The binder covered an exposed strand edge on an SCP domain-containing protein from Actinomycetes, along with the loops and helices flanking it. In the starting design, a 66-residue minibinder, the third strand paired with that edge, while the first helix and the other strands met the surrounding surface.

Target sequence: MLSLVNAERQKAGCRPLTTNSKLATAAQRHSADMKARNYFSHTSPDGTDPGRRITAAGYRWSTYGENIARGQQTAKSVMTSWMNSSGHRANILNCSFKELGVGVVKGSGGPWWTQNFGAR

Starting binder sequence: DELPLLSEEELHAEIARRERRFLRRRLREARYRFRYRSEDGRERRVRVHFGRDAEGRLEEQFSASN

Predicted starting complex, target first:
Amino acid sequence: MLSLVNAERQKAGCRPLTTNSKLATAAQRHSADMKARNYFSHTSPDGTDPGRRITAAGYRWSTYGENIARGQQTAKSVMTSWMNSSGHRANILNCSFKELGVGVVKGSGGPWWTQNFGAR
Amino acid sequence: DELPLLSEEELHAEIARRERRFLRRRLREARYRFRYRSEDGRERRVRVHFGRDAEGRLEEQFSASN
């Protein structure tokens, strides 16, 4: 996932992202929760948004972005879909982001994919 | 500045309502912009995109900034 993201960012003239374990923890937790509680949304059933999840994982942000997807079977497939979507592409190609965390959970009805982007 | 300033609760309610409509109506995409005051008093801008890939699989995007 990271190398695919950074390939697109290089084409757009952005610096590569580096992984951040706190962003990855938030992303993995969200993908797992969407599967466990059977929903697909940026907002958890208890009303928690991506910014609160990222903060709860210990990441201090000035800006963040989140892309989610469900059902794509490979990282390449989901990246192709996101790059063909103007909103999702805008997160991937936002040169202000510096860090990335990825979470994937497999299973029936999925996979569930989460990208959390951030800058401090 | 023409976007209404929402409370955090209003923001979440509006996002949830539009997401339910998107799913119920089987729309291909929908984009929304919001402005809200978070509980810490900061004004933030939010962009949300609901969409589907060419095979109809769901994808959503969210971003926020000060």

All structures and binding changes described here were predicted by computation, not observed in experiments. Each mutant was made from, and compared with, the parent sequence, meaning the best design up to that point.

## Mutant 1: R44F, E60A

Together, R44F in strand 2 and E60A in strand 3 left predicted affinity about the same, and neither was kept. Phe44 lay against target Trp61 as arginine had. Ala60 retained glutamate's backbone hydrogen bonds and its contacts with target Phe40, His42 and Ile68, suggesting that the carboxylate had added little.

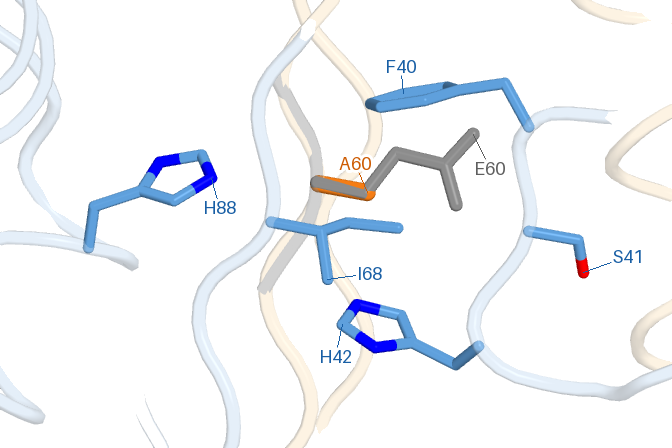
E60A, with the old side chain gray, the new one orange, and target residues, including Phe40, His42 and Ile68, blue. The close-ups each come from a single predicted structure, whose polar contacts are dashed; the text follows the consensus of the predictions, so the two can differ.

## Mutant 2: E60Y

The E60Y mutant was expected to be a much stronger binder and became the parent sequence. Tyr60 still touched target Phe40, His42 and Ile68 and also reached Ser41. Its broad aromatic ring probably covered this patch better, outweighing the hydrogen bonds lost between its backbone and target His42, and between binder His12 and target Gly47.

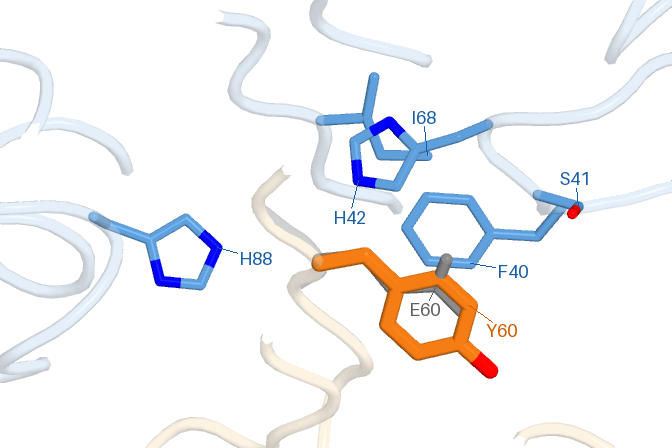
E60Y among target Phe40, Ser41, His42, Ile68 and His88.

## Mutant 3: R44Y, H49N

The predicted effect of R44Y with H49N, both in strand 2, was neutral, so the parent sequence stood. Tyr44 took over arginine's contact with target Trp61. Asn49 stayed against target Gly87 but lacked histidine's hydrogen bond to that backbone, a bond that appeared dispensable here.

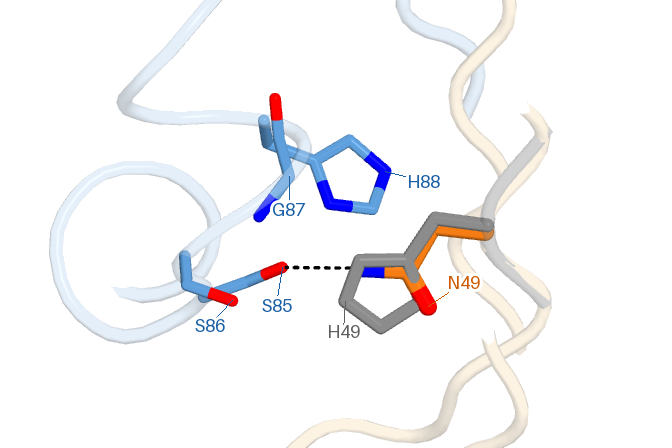
H49N beside target Ser85, Ser86, Gly87 and His88.

## Mutant 4: R44E, F62I

R44E with F62I was strongly disfavored by the calculation and was dropped. The mutant could not be placed reliably on the target. Previously, binder Arg44 had rested on target Trp61, and strand 3's Phe62 on target His42, Pro50 and Tyr64. Losing that ring may have mattered, but so may the charge reversal.

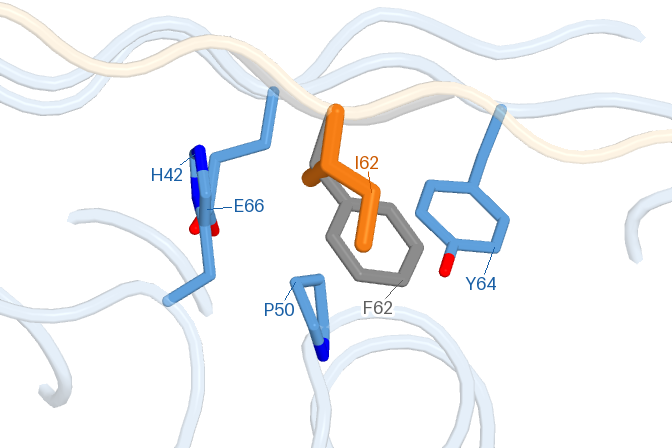
F62I with target His42, Pro50, Tyr64 and Glu66.

## Mutant 5: S38D

S38D, in strand 1, made essentially no difference to predicted affinity and was not retained. Neither serine nor aspartate touched the target consistently, although neighboring binder Glu39 gained a packing contact with target Arg52.

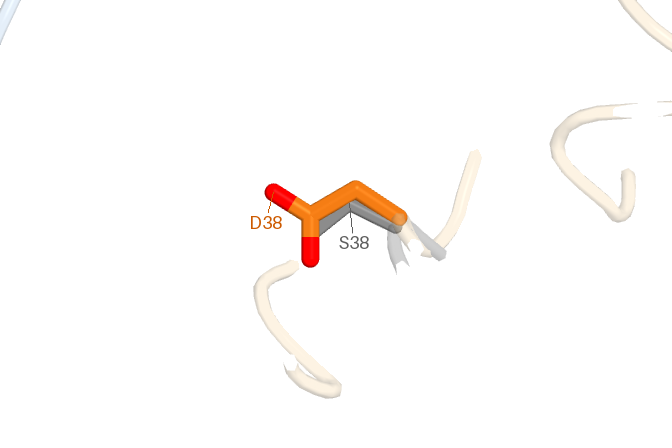
S38D, with no target residue near enough to draw.

## Mutant 6: Q61V, N66A

Predicted affinity was far lower with Q61V and N66A, and both were discarded. No dependable binding arrangement emerged. In the parent sequence, strand 3's Gln61 had fitted against target Gly87, His88 and Asn91, and the terminal Asn66 had paired with the backbone of target Ser62. Short, branched valine may have replaced glutamine poorly, but the edits were not tested separately.

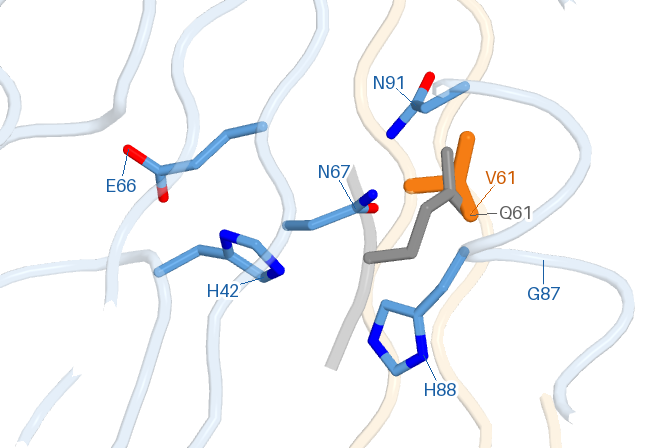
Q61V near target His42, Gly87, His88 and Asn91.

## Mutant 7: L58W

L58W, in strand 3, had a large negative predicted effect and was set aside. Like leucine, tryptophan touched target Phe40 and paired with the backbone of target Arg70, so the contacts did not explain the drop. The indole may simply have been too bulky.

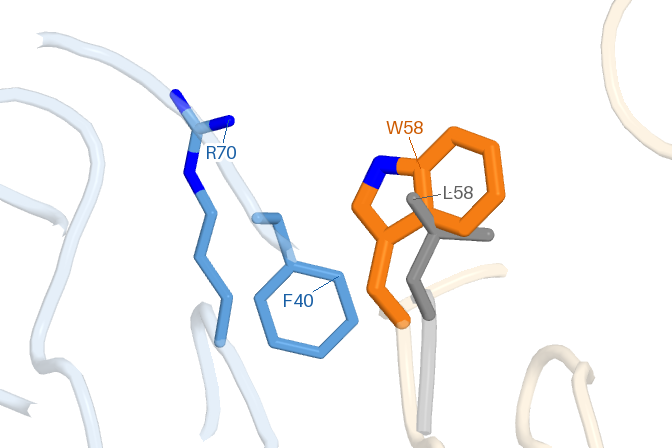
L58W next to target Phe40 and Arg70.

## Mutant 8: D53T, Y60H

With D53T and Y60H, the design was expected to be a much weaker binder and went no further. Its position on the target was uncertain. The edits removed both the strand 2 carboxylate that had hydrogen-bonded to target Gln72 and Ser81 and the tyrosine that had covered the target's Phe40 patch. Either loss could have been responsible.

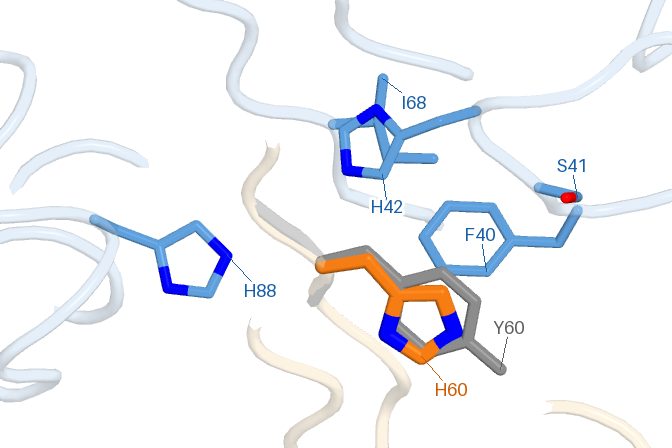
Y60H among target Phe40, Ser41, His42, Ile68 and His88.

## Mutant 9: D53N

D53N gave much lower predicted affinity and was not kept. Asn53 held the hydrogen bond to target Ser81 but lost that to Gln72. New hydrogen bonds from binder Arg57 to target Gly71, and from binder Glu59 to target Gln72 and Ser81, did not compensate. Since asparagine nearly matches aspartate in shape, the charged acceptor probably mattered.

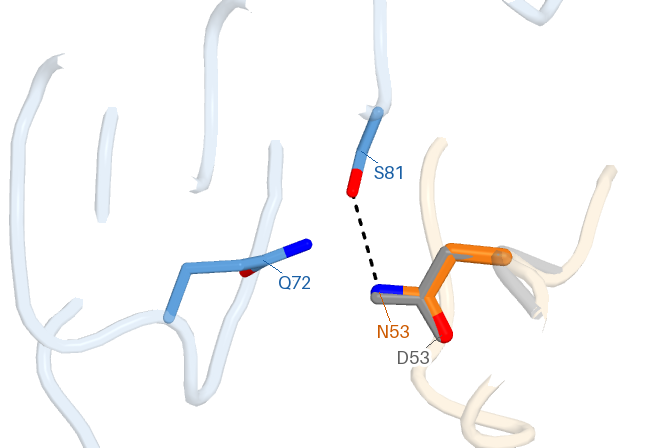
D53N beside target Gln72 and Ser81.

## Mutant 10: R44W

The calculation disfavored R44W, leaving the parent sequence in place. Trp44 kept arginine's contact with target Trp61 and extended to target Ser62, whose backbone hydrogen bond with binder Asn66 disappeared. The large indole may have crowded this end of the interface, though the lost bond was not necessarily the cause.

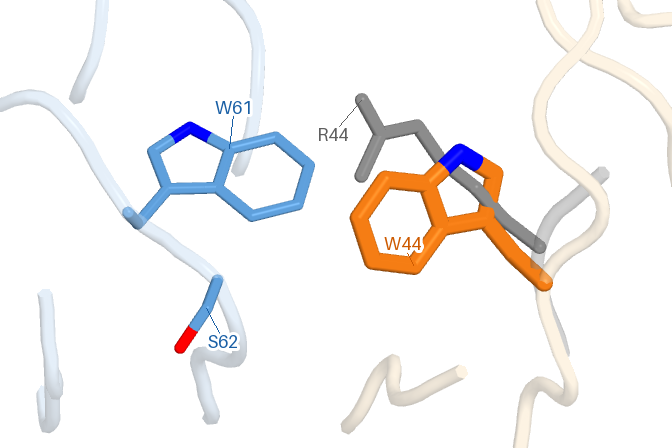
R44W with target Trp61 and Ser62.

## Mutant 11: Y60M

The predicted effect of Y60M was strongly negative, so tyrosine stayed. Methionine reverted to the contacts that glutamate and alanine had made, touching target Phe40, His42 and Ile68 but missing Ser41. Hydrophobicity alone seemed insufficient without tyrosine's flat shape and reach.

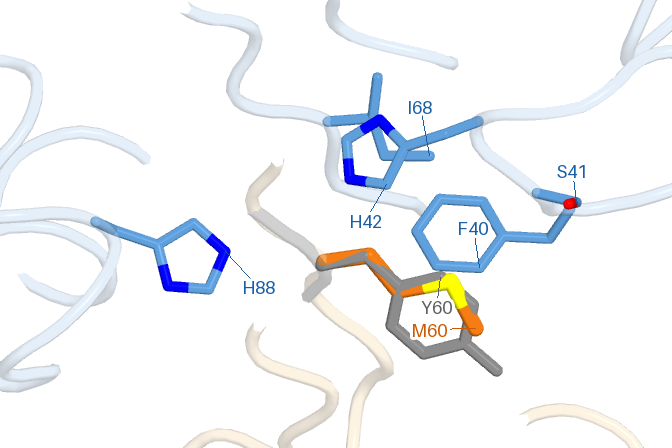
Y60M among target Phe40, Ser41, His42, Ile68 and His88.

## Mutant 12: D53A

D53A was heavily disfavored by the calculation and was dropped. The modelled complex was too uncertain to interpret. A methyl group cannot reproduce aspartate's hydrogen bonds to target Gln72 and Ser81, which supported the idea that the carboxylate anchored this region.

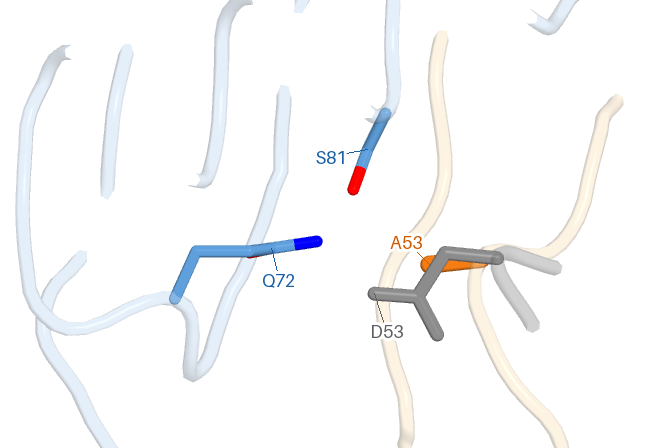
D53A, overlaid on the parent's pose, near target Gln72 and Ser81.

## Mutant 13: R57F, A64V

Predicted affinity was higher with R57F and A64V, at opposite ends of strand 3, and both joined the parent sequence. Phe57 lay against target Gly71 and Gln72, as arginine had. Val64 preserved alanine's backbone hydrogen bonds and its contact with target Tyr64, and also reached target Trp61.

Added nonpolar packing plausibly helped, although neither edit could be credited alone. The gain came even though binder His12 stopped packing against target Asp49 and binder Asn66 lost its bond to target Ser62.

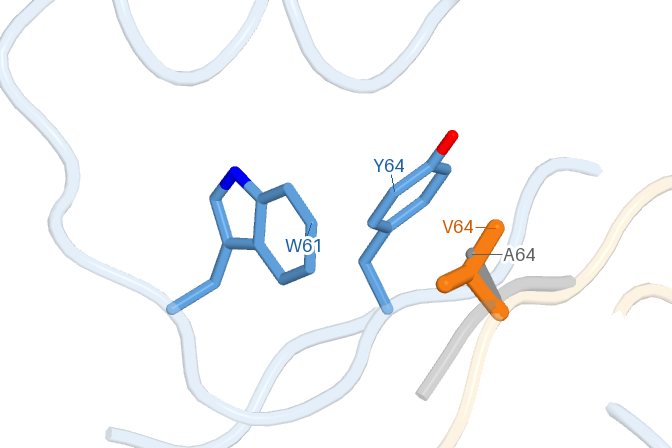
A64V beside target Trp61 and Tyr64.

## Mutant 14: H49W, G51R

The strand 2 mutant carrying H49W and G51R was expected to be a weaker binder and was not adopted. Trp49 added contact with target Ser86 but gave up the hydrogen bond to Gly87. Arg51 reached target Ser85 and His88, whereas glycine had made no lasting contact.

Binder Glu59 shifted its contacts from target His88 to Gln72 and Ser81, and binder Arg31 lost its hydrogen bond to target Ser86. The added bulk may have displaced useful interactions.

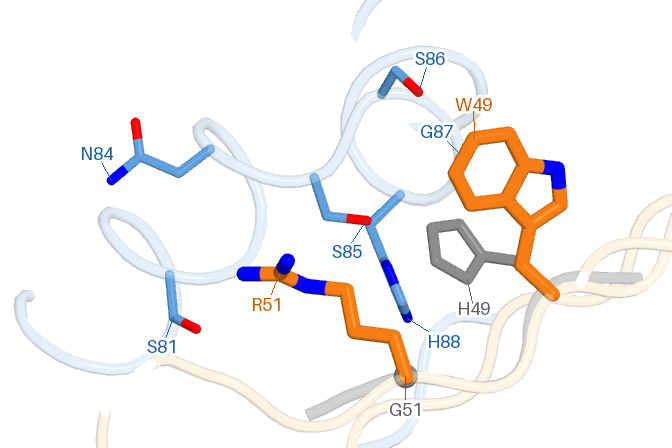
H49W and G51R with target Ser81 and the stretch from Asn84 to His88.

## Mutant 15: E19D, V64I

E19D in helix 1, combined with V64I, had a large negative predicted effect, and neither was carried forward. The shorter Asp19 still hydrogen-bonded to target Ser41. Ile64 remained on target Tyr64 but, despite being larger than valine, lost Trp61. A poorer fit there was possible, as was strain from shortening the acid.

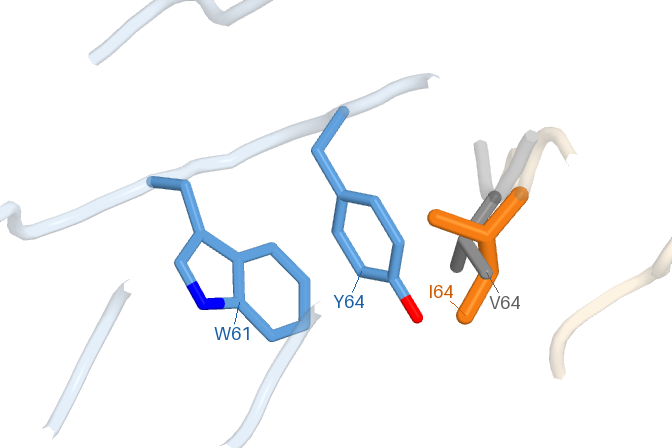
V64I beside target Trp61 and Tyr64.

## Mutant 16: S38D

Repeated on the updated parent sequence, S38D was neither favored nor disfavored by the calculation and was again left out. The position still had no stable target partner. A new hydrogen bond from binder Arg44 to the backbone of target Ser62 brought no evident benefit.

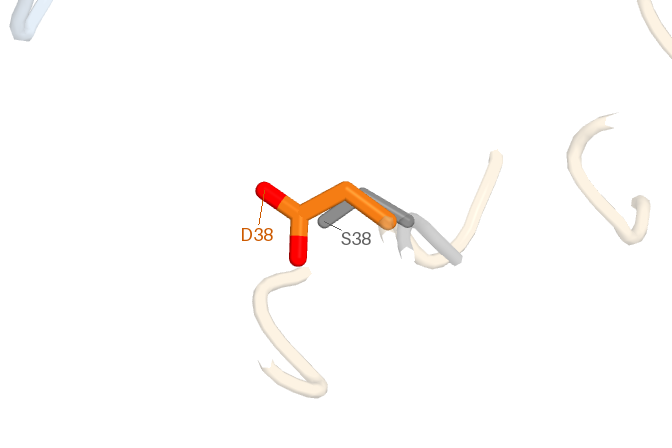
S38D, with no target residue within drawing distance.

## Mutant 17: Y60K

With Y60K, predicted affinity was far lower, and tyrosine was retained. No trustworthy model of the complex resulted. A flexible, positively charged side chain was presumably a poor substitute for the ring that had spanned target Phe40, Ser41, His42 and Ile68.

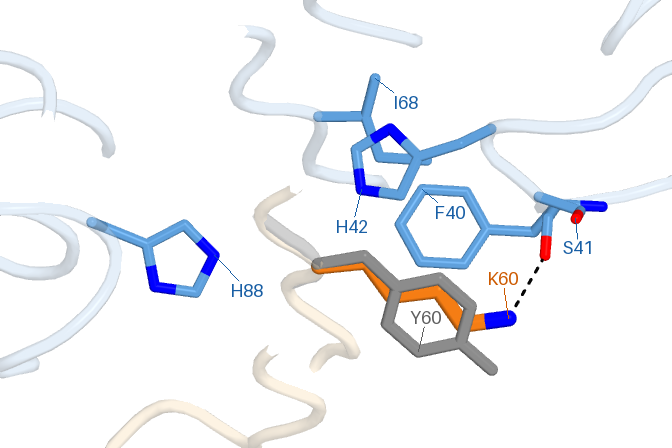
Y60K among target Phe40, Ser41, His42, Ile68 and His88.

## The resulting design

The best design was mutant 13, carrying E60Y, R57F and A64V. It was expected to be a much stronger binder than the starting design, and its interface was modelled with confidence.

Final binder sequence: DELPLLSEEELHAEIARRERRFLRRRLREARYRFRYRSEDGRERRVRVHFGRDAEGFLEYQFSVSN

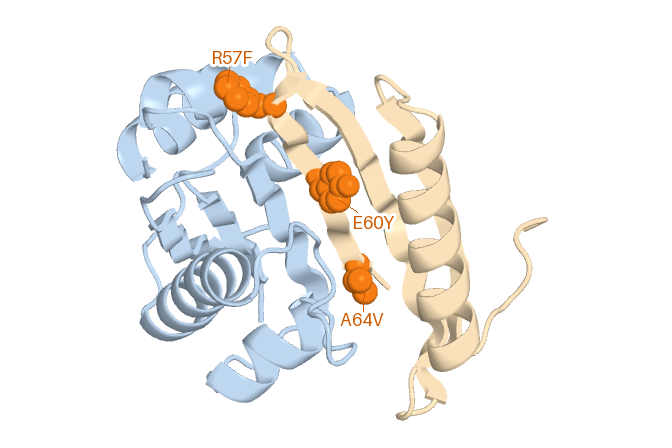
The whole final complex, with the target pale blue, the binder pale orange and the side chains that differ from the start as orange spheres.

## What this target wants from a binder

The predictions favored a strand paired with the target's edge through the backbones of binder positions 58, 60, 62 and 64. The clearest side-chain preferences were tyrosine at binder position 60, covering target Phe40, Ser41, His42 and Ile68, and aspartate at 53, bridging target Gln72 and Ser81. Leucine was much preferred to tryptophan at 58. Binder Phe57 and Val64 were favored as a pair, while support for keeping binder Glu19, Gln61 and Phe62 came only from mutants with paired edits.

Binder position 38 tolerated aspartate, and 44 accepted phenylalanine or tyrosine alongside other edits, without predicted gain. The calculation argued against methionine or lysine at 60, asparagine or alanine at 53, tryptophan at 44, and enlarging 49 and 51 together. Extra bulk and extra contacts were not enough by themselves to raise predicted affinity.